# Editing a nanobody against an Arabidopsis MI domain

The target was the MI domain of MA3 domain-containing translation regulatory factor 3 from Arabidopsis thaliana: DAKDKISNLLEEYESSGLVSEACKCIHELGMPFFNHEVVKKALVMGMEKKKDKMMLDLLQESFSEGLITTNQMTKGFTRVKDGLEDLALDIPNAKEKFNDYVEYGKKNGWVSSSFLTSLTE

The starting binder was a nanobody (VHH) of 118 residues: EVQLVESGGGLVQPGGSLTLSCAASGFTFSDYAMAWYRQAPGKKRELVAGIGIFGLTDYMDSVKGRFTISRDNAKNSVYLQMNSLRAEDTAVYYCAAERVRGGGVDYWGQGTLVTVSS

In silico complex, binder last:
């Protein structure tokens, strides 16, 4: 299934650091409907493994190559936002990290400058 | 010129089965990932199942094990086998096509209604 393939791809990237190889793998999935899952899993893995820069670098390269679009970024960020309360149970600073990720995404044009960081506000 | 035509919808009792079909024309079918979306009244349209250009599939959690997406590039068609249908599966089902480096769904079908009710 595509979600498992995406997890394996990101784990290999975490180990290798080879951003262009990871982008090739995303392209070779042939599953654009699930590219938001790449975004979601990369953000979560960055939080969990303290690999923030590495995962943001992948997302930026994928964005600049047109592999992941603004719509897909927004969907992925929204999926992380929707599950943020559960993430915070396992990752104490998840909300703070997510706010930082959203600001990074706004700066780099991944998401709208009006993207909301909170479900309840 | 581009068309995605769904068929196979209808009224079915809980626990029943339906097969949805989507016939495509007007584009190079094998270059597109295909998906089924559904929309129930008052709800957002949601991705149900997708199948990539190389045949990789995935499903929303609530339909895994009950629904199977498949494609036949020789017939320019994509299918959704729906088994063990539940009332919450009631929705208009839409066929969708997207290129791998696309910015979203390129083509939508008109939809076919599936009603699961006794």
């Amino acid at each position: 299934d595509a979600k498992d393939k995406i997890s394996n791809l990101l784990e290999e990237y975490e180990s290798s650091g080879l951003v262009s190889e990871a982008c090739k793998c995303i392209h070779e999935l042939g599953m654009p409907f699930f590219n938001h899952e790449v975004v979601k899993k990369a953000l979560v893995m960055g939080m969990e493994k303290k690999k923030d820069k590495m995962m943001l670098d992948l997302l930026q390269e994928s964005f600049s190559e047109g592999l992941i679009t603004t719509n897909q970024m927004t969907k992925g960020f929204t999926r992380v936002k929707d599950g943020l309360e559960d993430l915070a149970l396992d990752i104490p600073n998840a909300k703070e990290k997510f706010n930082d990720y959203v600001e990074y995404g706004k700066k780099n044009g991944w998401v709208s400058s009006s993207f909301l960081t909170s479900l309840t506000e | 010129e581009v068309q995605l035509v769904e068929s196979g919808g209808g009224l079915v009792q809980p626990g029943g089965s339906l097969t949805l079909s989507c016939a495509a024309s007007g584009f190079t079918f094998s270059d597109y990932a295909m998906a089924w979306y559904r929309q129930a009244p008052g709800k957002k349209r949601e991705l149900v199942a997708g199948i990539g250009i190389f045949g990789l599939t995935d499903y929303m959690d609530s339909v895994k094990g009950r629904f199977t997406i498949s494609r036949d590039n020789a017939k320019n068609s994509v299918y959704l086998q729906m088994n063990s249908l539940r009332a919450e599966d009631t929705a208009v089902y839409y066929c969708a096509a997207e290129r791998v480096r696309g910015g979203g769904v390129d083509y939508w079908g008109q939809g076919t209604l599936v009603t699961v009710s006794s």

The site took in the target's N-terminus, from Asp1 to Lys5, and the stretch from His27 to His36, which includes the largely nonpolar loop Gly30, Met31, Pro32, Phe33 and Phe34. A more polar part lay between target Glu65 and Lys75. Residues are numbered sequentially along each chain, without an antibody numbering scheme. All structures and binding outcomes here were computer predictions, and none was measured.

1. Relative to the starting sequence, Gly50Val in CDR2 made the nanobody a poorer predicted binder. Neither version settled into a reliable position on the target, so no contacts could explain the difference. The starting design remained the parent sequence, the one on which the next variant was built.

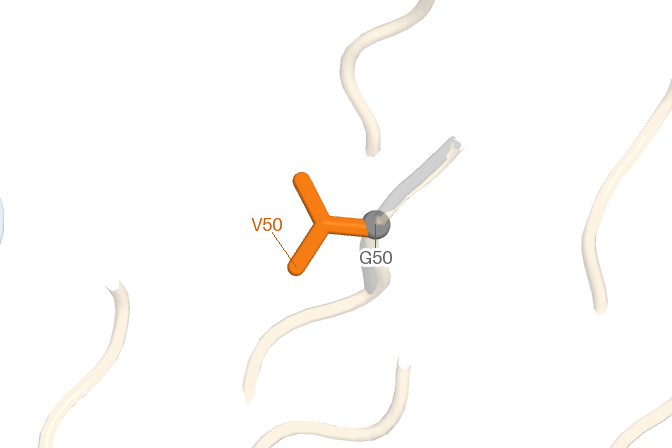
Gly50Val, with the old binder laid onto the new pose, the old residue gray and the new orange; target residues, blue in close-ups, are too distant to appear here. Throughout, dashed lines are the polar contacts of just the one model drawn; a bond that most other predictions lack is treated as absent in the text.

2. With Ile53Leu in CDR2 and Glu98Met and Val100Pro in CDR3, predicted affinity rose. A defined pose emerged, in which Leu53 lay against target Gly30 and shared a backbone hydrogen bond with it, Met98 rested on target Pro32 and Phe33, and Pro100 only grazed the surface. Methionine plausibly suited that nonpolar patch better than glutamate, whose charge is costly to bury, but no edit was tested alone. All three were carried forward.

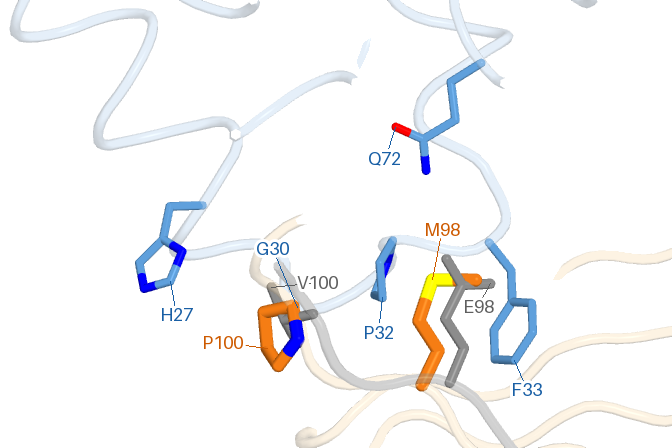
Glu98Met and Val100Pro, with target His27, Gly30, Pro32, Phe33 and Gln72.

3. Here Arg99Gly and Arg101Lys in CDR3 were examined. Predicted binding was greatly diminished. In the parent sequence, Arg99 had brushed target Pro32 and Arg101 had leaned on target His27, whereas the variant could not be placed with confidence. Glycine may have loosened the loop, although its effect could not be separated from that of the lysine.

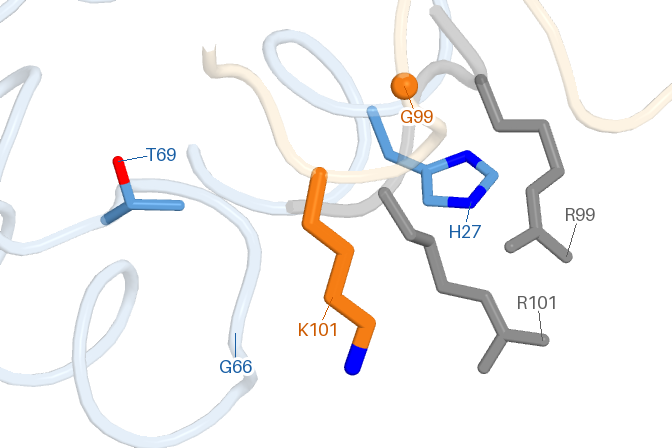
Arg99Gly and Arg101Lys, with target His27, Gly66 and Thr69.

4. The Leu53Thr variant was predicted to bind less tightly than the parent sequence. Leucine's contact and backbone hydrogen bond with target Gly30 gave way to an uncertain pose. Threonine offers the same backbone groups, which suggests that the side chain influenced how this part of CDR2 sat.

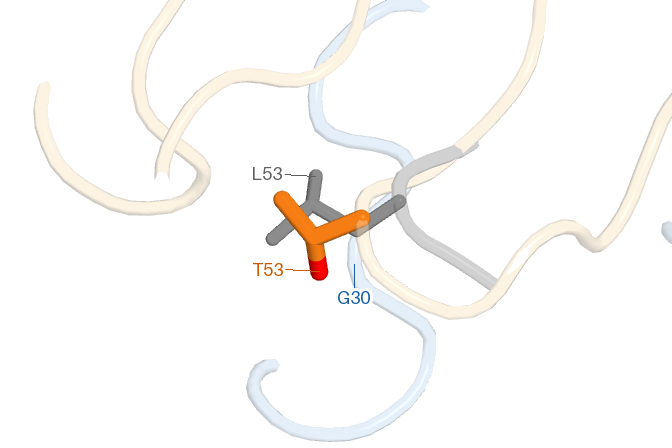
Leu53Thr, with target Gly30.

5. Relative to the parent sequence, Gly104Ser in CDR3 made the nanobody a slightly better predicted binder. Neither residue kept in contact with the target, but backbone hydrogen bonds appeared from binder Tyr59 to target Lys3 and from binder Gly103 to target Thr69. Serine is less flexible than glycine and may have helped indirectly by steadying the loop. The edit was kept.

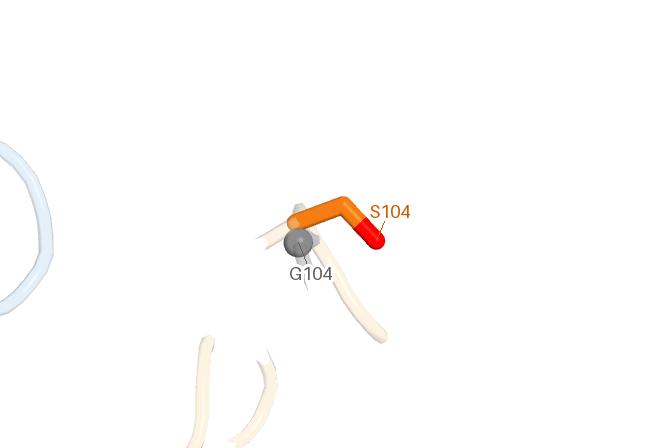
Gly104Ser, with no target residue near enough to draw.

6. With Leu53Thr, Asp58Phe and Arg99Glu, computed affinity fell sharply, and no dependable pose remained. In CDR2, Asp58 had formed a salt bridge with target Lys3 and hydrogen bonds to the backbone of target Ala2 and Lys3, none of which a phenyl ring can supply. However, the variant also reversed the charge at position 99 and repeated an unfavorable edit at 53, so the cause may have been shared.

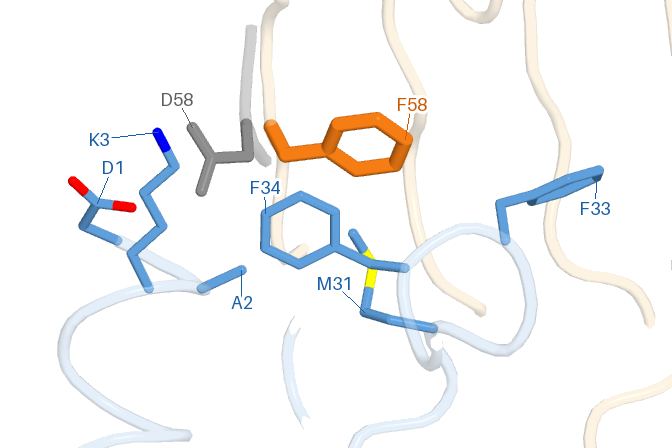
Asp58Phe, with target Asp1, Ala2, Lys3, Met31, Phe33 and Phe34.

7. Next came Gly103Pro in CDR3, which slightly enhanced modelled binding. Glycine's backbone hydrogen bond to target Thr69 was replaced by faint contact with target Thr69 and Asn71, so the contacts did not account for the gain. Proline's ring restricts the backbone and may have favored a useful loop shape. It joined the parent sequence.

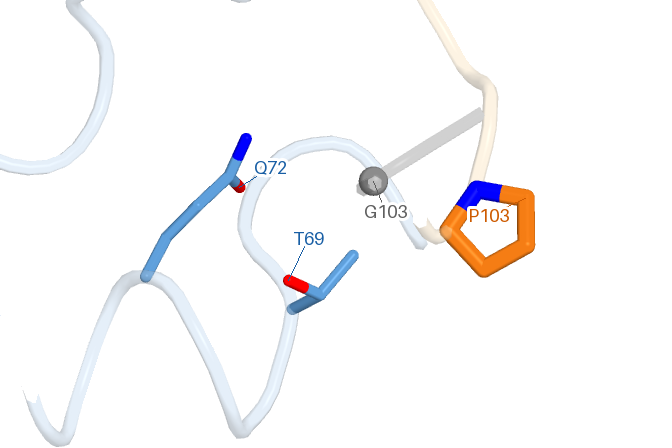
Gly103Pro, with target Thr69 and Gln72.

8. The variant carrying Leu53Ile and Asp58Gly was predicted to bind more tightly than the parent sequence. The restored Ile53 kept the backbone hydrogen bond to target Gly30, while Gly58 gave up aspartate's salt bridge and hydrogen bonds. Other contacts shifted: binder Asp61 now paired with target Lys3, binder Phe54 reached target Gly30, and binder Leu56 moved from target Met31 to Leu29. Removing a side chain may have let CDR2 settle differently, although neither edit was isolated. Both were retained.

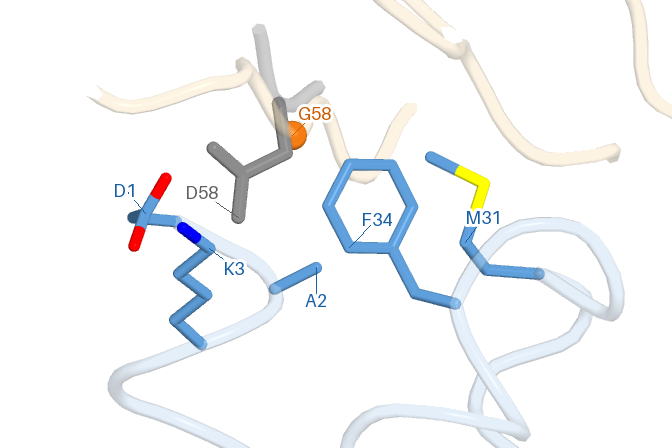
Asp58Gly, with target Asp1, Ala2, Lys3, Met31 and Phe34.

9. Compared with the parent sequence, Gly58Met, Arg101Asn and Pro103His made a far poorer predicted binder, with no well-defined pose. Arg101 had lain against target His27 and Leu67 and hydrogen-bonded to the backbone of target Glu65, a reach that asparagine would struggle to match. Added bulk at 58 and the loss of proline's rigidity at 103 were also possible causes.

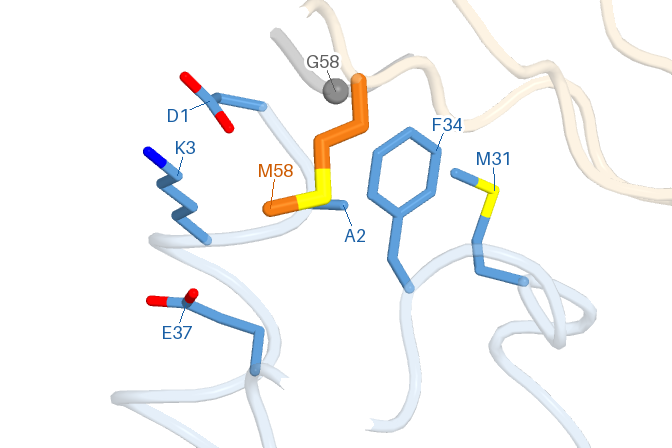
Gly58Met, with target Asp1, Ala2, Lys3, Met31, Phe34 and Glu37.

10. With Arg101Pro, predicted affinity probably fell. Proline only skimmed the target, losing arginine's close contact with target His27 and Leu67 and its hydrogen bond to target Glu65. Binder Ile53, Pro100 and Pro103 all gained contact, but apparently too little to compensate, and the edit was not kept.

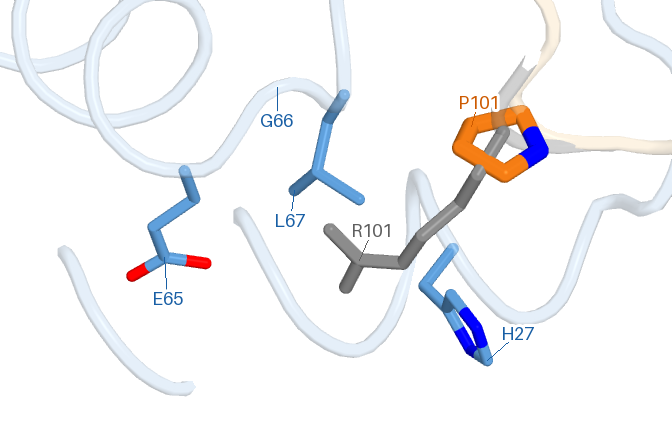
Arg101Pro, with target His27, Glu65, Gly66 and Leu67.

11. Here Ile53Arg, Met98Gly and Arg101Lys were examined together. Computed binding was essentially unaffected. Arg53 made no lasting contact, and Gly98 retained little of methionine's hold on target Pro32 and Phe33. Lys101 lost the hydrogen bond to target Glu65 but lay along target His27, Gly66 and Leu67, while binder Gly102 gained a backbone hydrogen bond with target Gly66. Such gains may have offset the losses. The parent sequence stayed as it was.

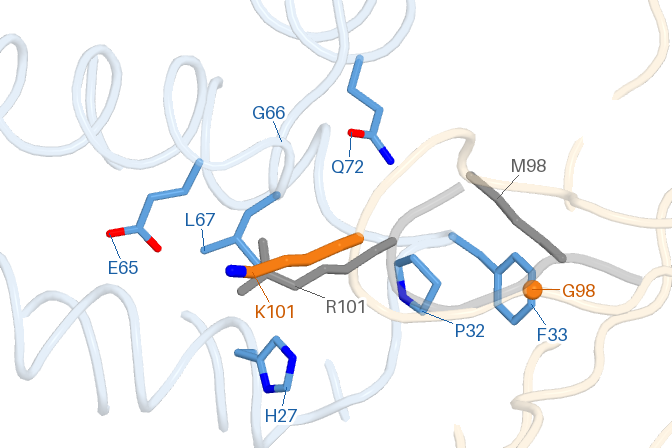
Arg101Lys and Met98Gly, with target His27, Pro32, Phe33, Glu65, Gly66 and Leu67.

12. The variant with Phe54Lys, Gly58Asp and Met98Gly was expected to bind less tightly than the parent sequence. Asp58 recovered its salt bridge and hydrogen bonds at the target's N-terminus. Meanwhile, position 54 lost its close fit against target Glu28 and Gly30, position 98 largely let go of target Pro32 and Phe33, and binder Ile53 lost its backbone hydrogen bond. Restoring attractive polar contacts thus did not ensure a better prediction overall.

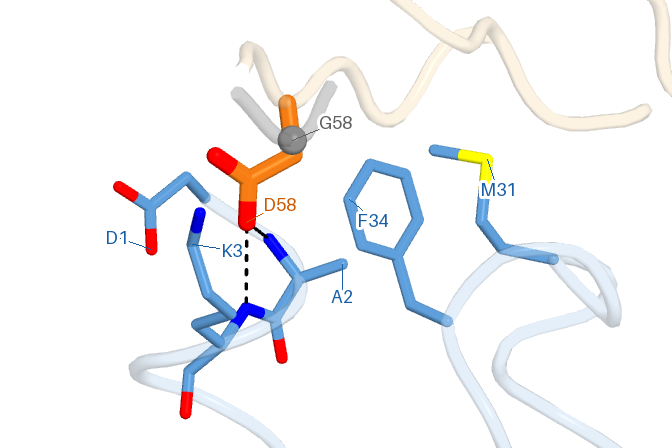
Gly58Asp, with target Asp1, Ala2, Lys3, Met31 and Phe34.

13. Relative to the parent sequence, Tyr59Leu in CDR2 gave a poorer predicted binder. Both residues touched the target only lightly, but Lys64 in the binder's framework lost its salt bridge with target Asp1 and ended up near the positive charge of target Lys3. The tyrosine may have helped to keep these charges favorably aligned.

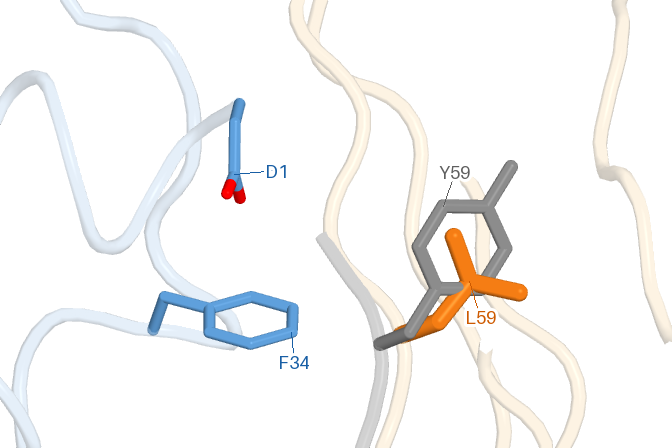
Tyr59Leu, with target Asp1 and Phe34.

14. With Arg101Ser, modelled affinity fell. Where arginine had reached target His27, Leu67 and the backbone of Glu65, serine merely brushed target Gly66. Together with the proline variant, this single edit suggested that the position needed a long side chain to span the gap to the target.

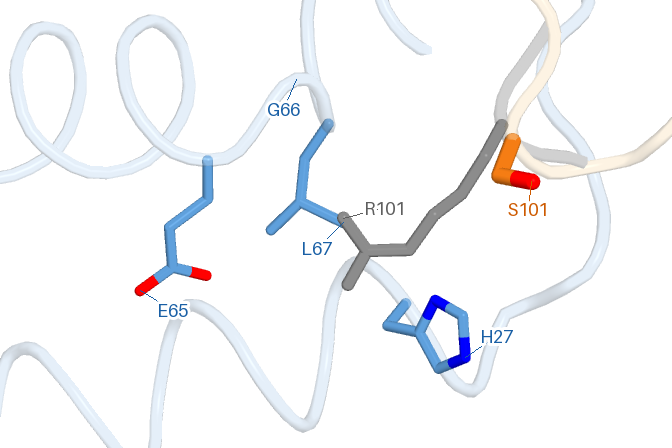
Arg101Ser, with target His27, Glu65, Gly66 and Leu67.

15. The next edit was Phe54Met in CDR2, and predicted binding was diminished by it. The ring had rested on target Glu28 and Gly30, whereas methionine found no stable partner. Binder Ile53 also lost its backbone hydrogen bond, and a new salt bridge between binder Arg101 and target Glu65 did not make up the difference. A flat, rigid ring seemed to suit this surface better than a flexible nonpolar chain.

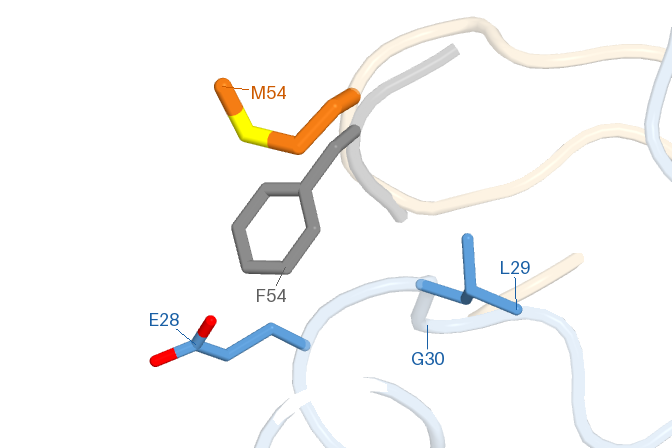
Phe54Met, with target Glu28, Leu29 and Gly30.

16. The Pro100Ile variant was computed to bind more tightly than the parent sequence. Proline had only grazed target Pro32, but isoleucine fitted against target His27 and Gly30. Its branched nonpolar side chain probably filled space that proline had left open, outweighing the loss of contact between binder Arg101 and target Leu67. The edit was carried forward.

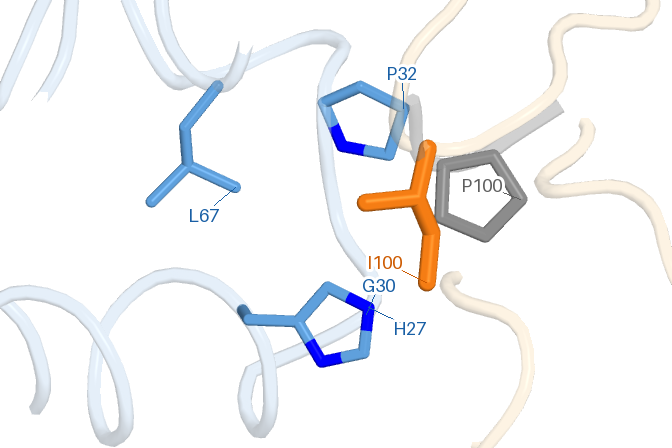
Pro100Ile, with target His27, Gly30, Pro32 and Leu67.

17. Against this parent sequence, Phe54Asn, Met98Ala and Pro103Gly made a much poorer predicted binder. Asn54 traded the ring's contacts for a hydrogen bond to the backbone of target Glu28. Ala98 still met target Phe33 but no longer Pro32, and Gly103 lacked proline's backbone hydrogen bond to target Asn71. Binder Ile53 and Ala96 lost contacts too. Reduced nonpolar coverage of the target was a plausible cause, though no single edit could be blamed.

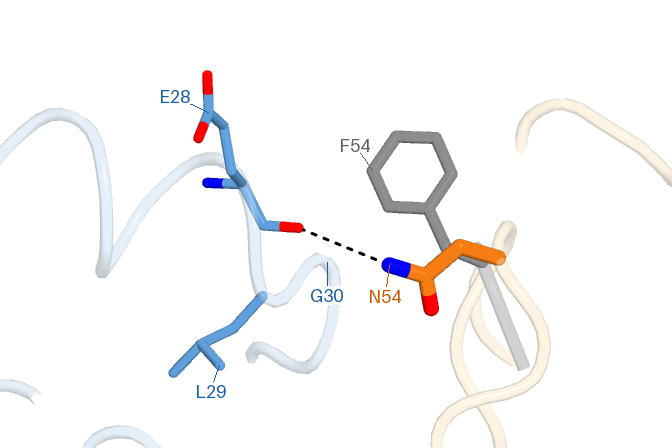
Phe54Asn, with target Glu28, Leu29 and Gly30.

18. With Val105Phe in CDR3, predicted affinity fell steeply. Valine had scarcely reached target Phe33, and the new ring pressed directly against it. However, binder Tyr37 lost its own contact with that residue, and binder Ile53 and Phe54 lost their hold on target Gly30. The larger side chain appeared to gain its contact by disturbing the existing fit.

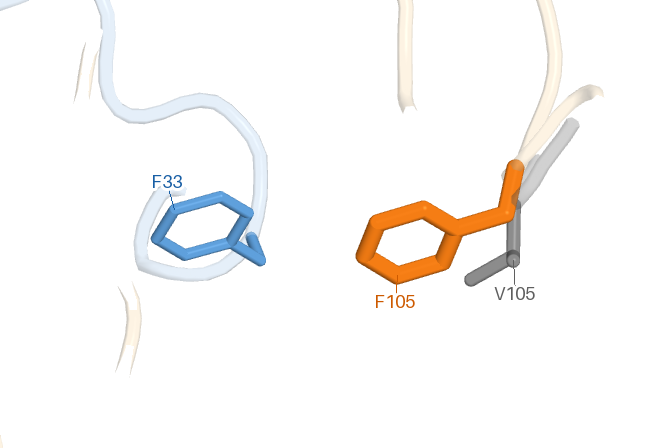
Val105Phe, with target Phe33.

19. Here Pro103Gly was examined alone, and computed binding was slightly diminished. The backbone hydrogen bond to target Asn71 survived, and binder Ile100 and Arg101 even gained contacts, so the interface offered no clear explanation. The result agreed with the small benefit of the opposite edit in variant 7, again suggesting a role for loop stiffness. Proline stayed.

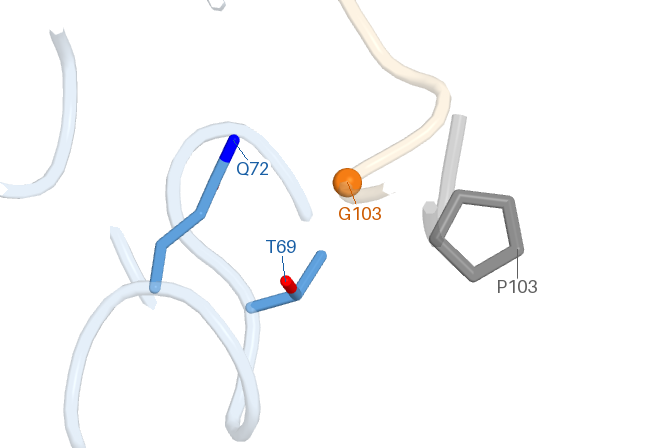
Pro103Gly, with target Thr69 and Gln72.

The best design overall was variant 16, which differed from the start by Asp58Gly, Glu98Met, Val100Ile, Gly103Pro and Gly104Ser. It was predicted to bind far better than the starting nanobody, with moderate confidence in the modelled interface.

Its sequence was: EVQLVESGGGLVQPGGSLTLSCAASGFTFSDYAMAWYRQAPGKKRELVAGIGIFGLTGYMDSVKGRFTISRDNAKNSVYLQMNSLRAEDTAVYYCAAMRIRGPSVDYWGQGTLVTVSS

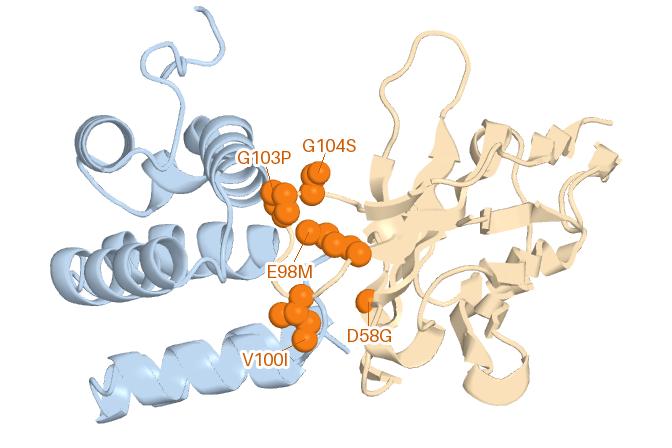
The whole final complex, with the target pale blue, the binder pale orange and the side chains that differ from the start shown as orange spheres.

Taken together, the predictions favored a nonpolar cradle around target Pro32, Phe33 and Phe34, built from binder Ala33, Ala35, Tyr37, Leu47, Ala96 and Met98, although one combination tolerated the loss of the methionine. Beside it, they favored an aromatic ring at binder position 54 and a branched nonpolar side chain at 100, both meeting target Gly30. Isoleucine or leucine at 53 supported a backbone hydrogen bond to the same glycine.

At the target's N-terminus, the preferred arrangement combined contact from binder Leu56, a backbone hydrogen bond from binder Thr57, and salt bridges from binder Asp61 and Lys64 to target Lys3 and Asp1, respectively. It had tyrosine at 59 and glycine at 58, the latter tested only alongside another edit. In CDR3, the predictions favored a long side chain such as arginine at 101, reaching toward target Glu65, with small benefits from proline at 103 and serine at 104. They argued against valine at 50, threonine at 53, removing the rings at 54 or 59, a short side chain at 101, and a bulky ring at 105.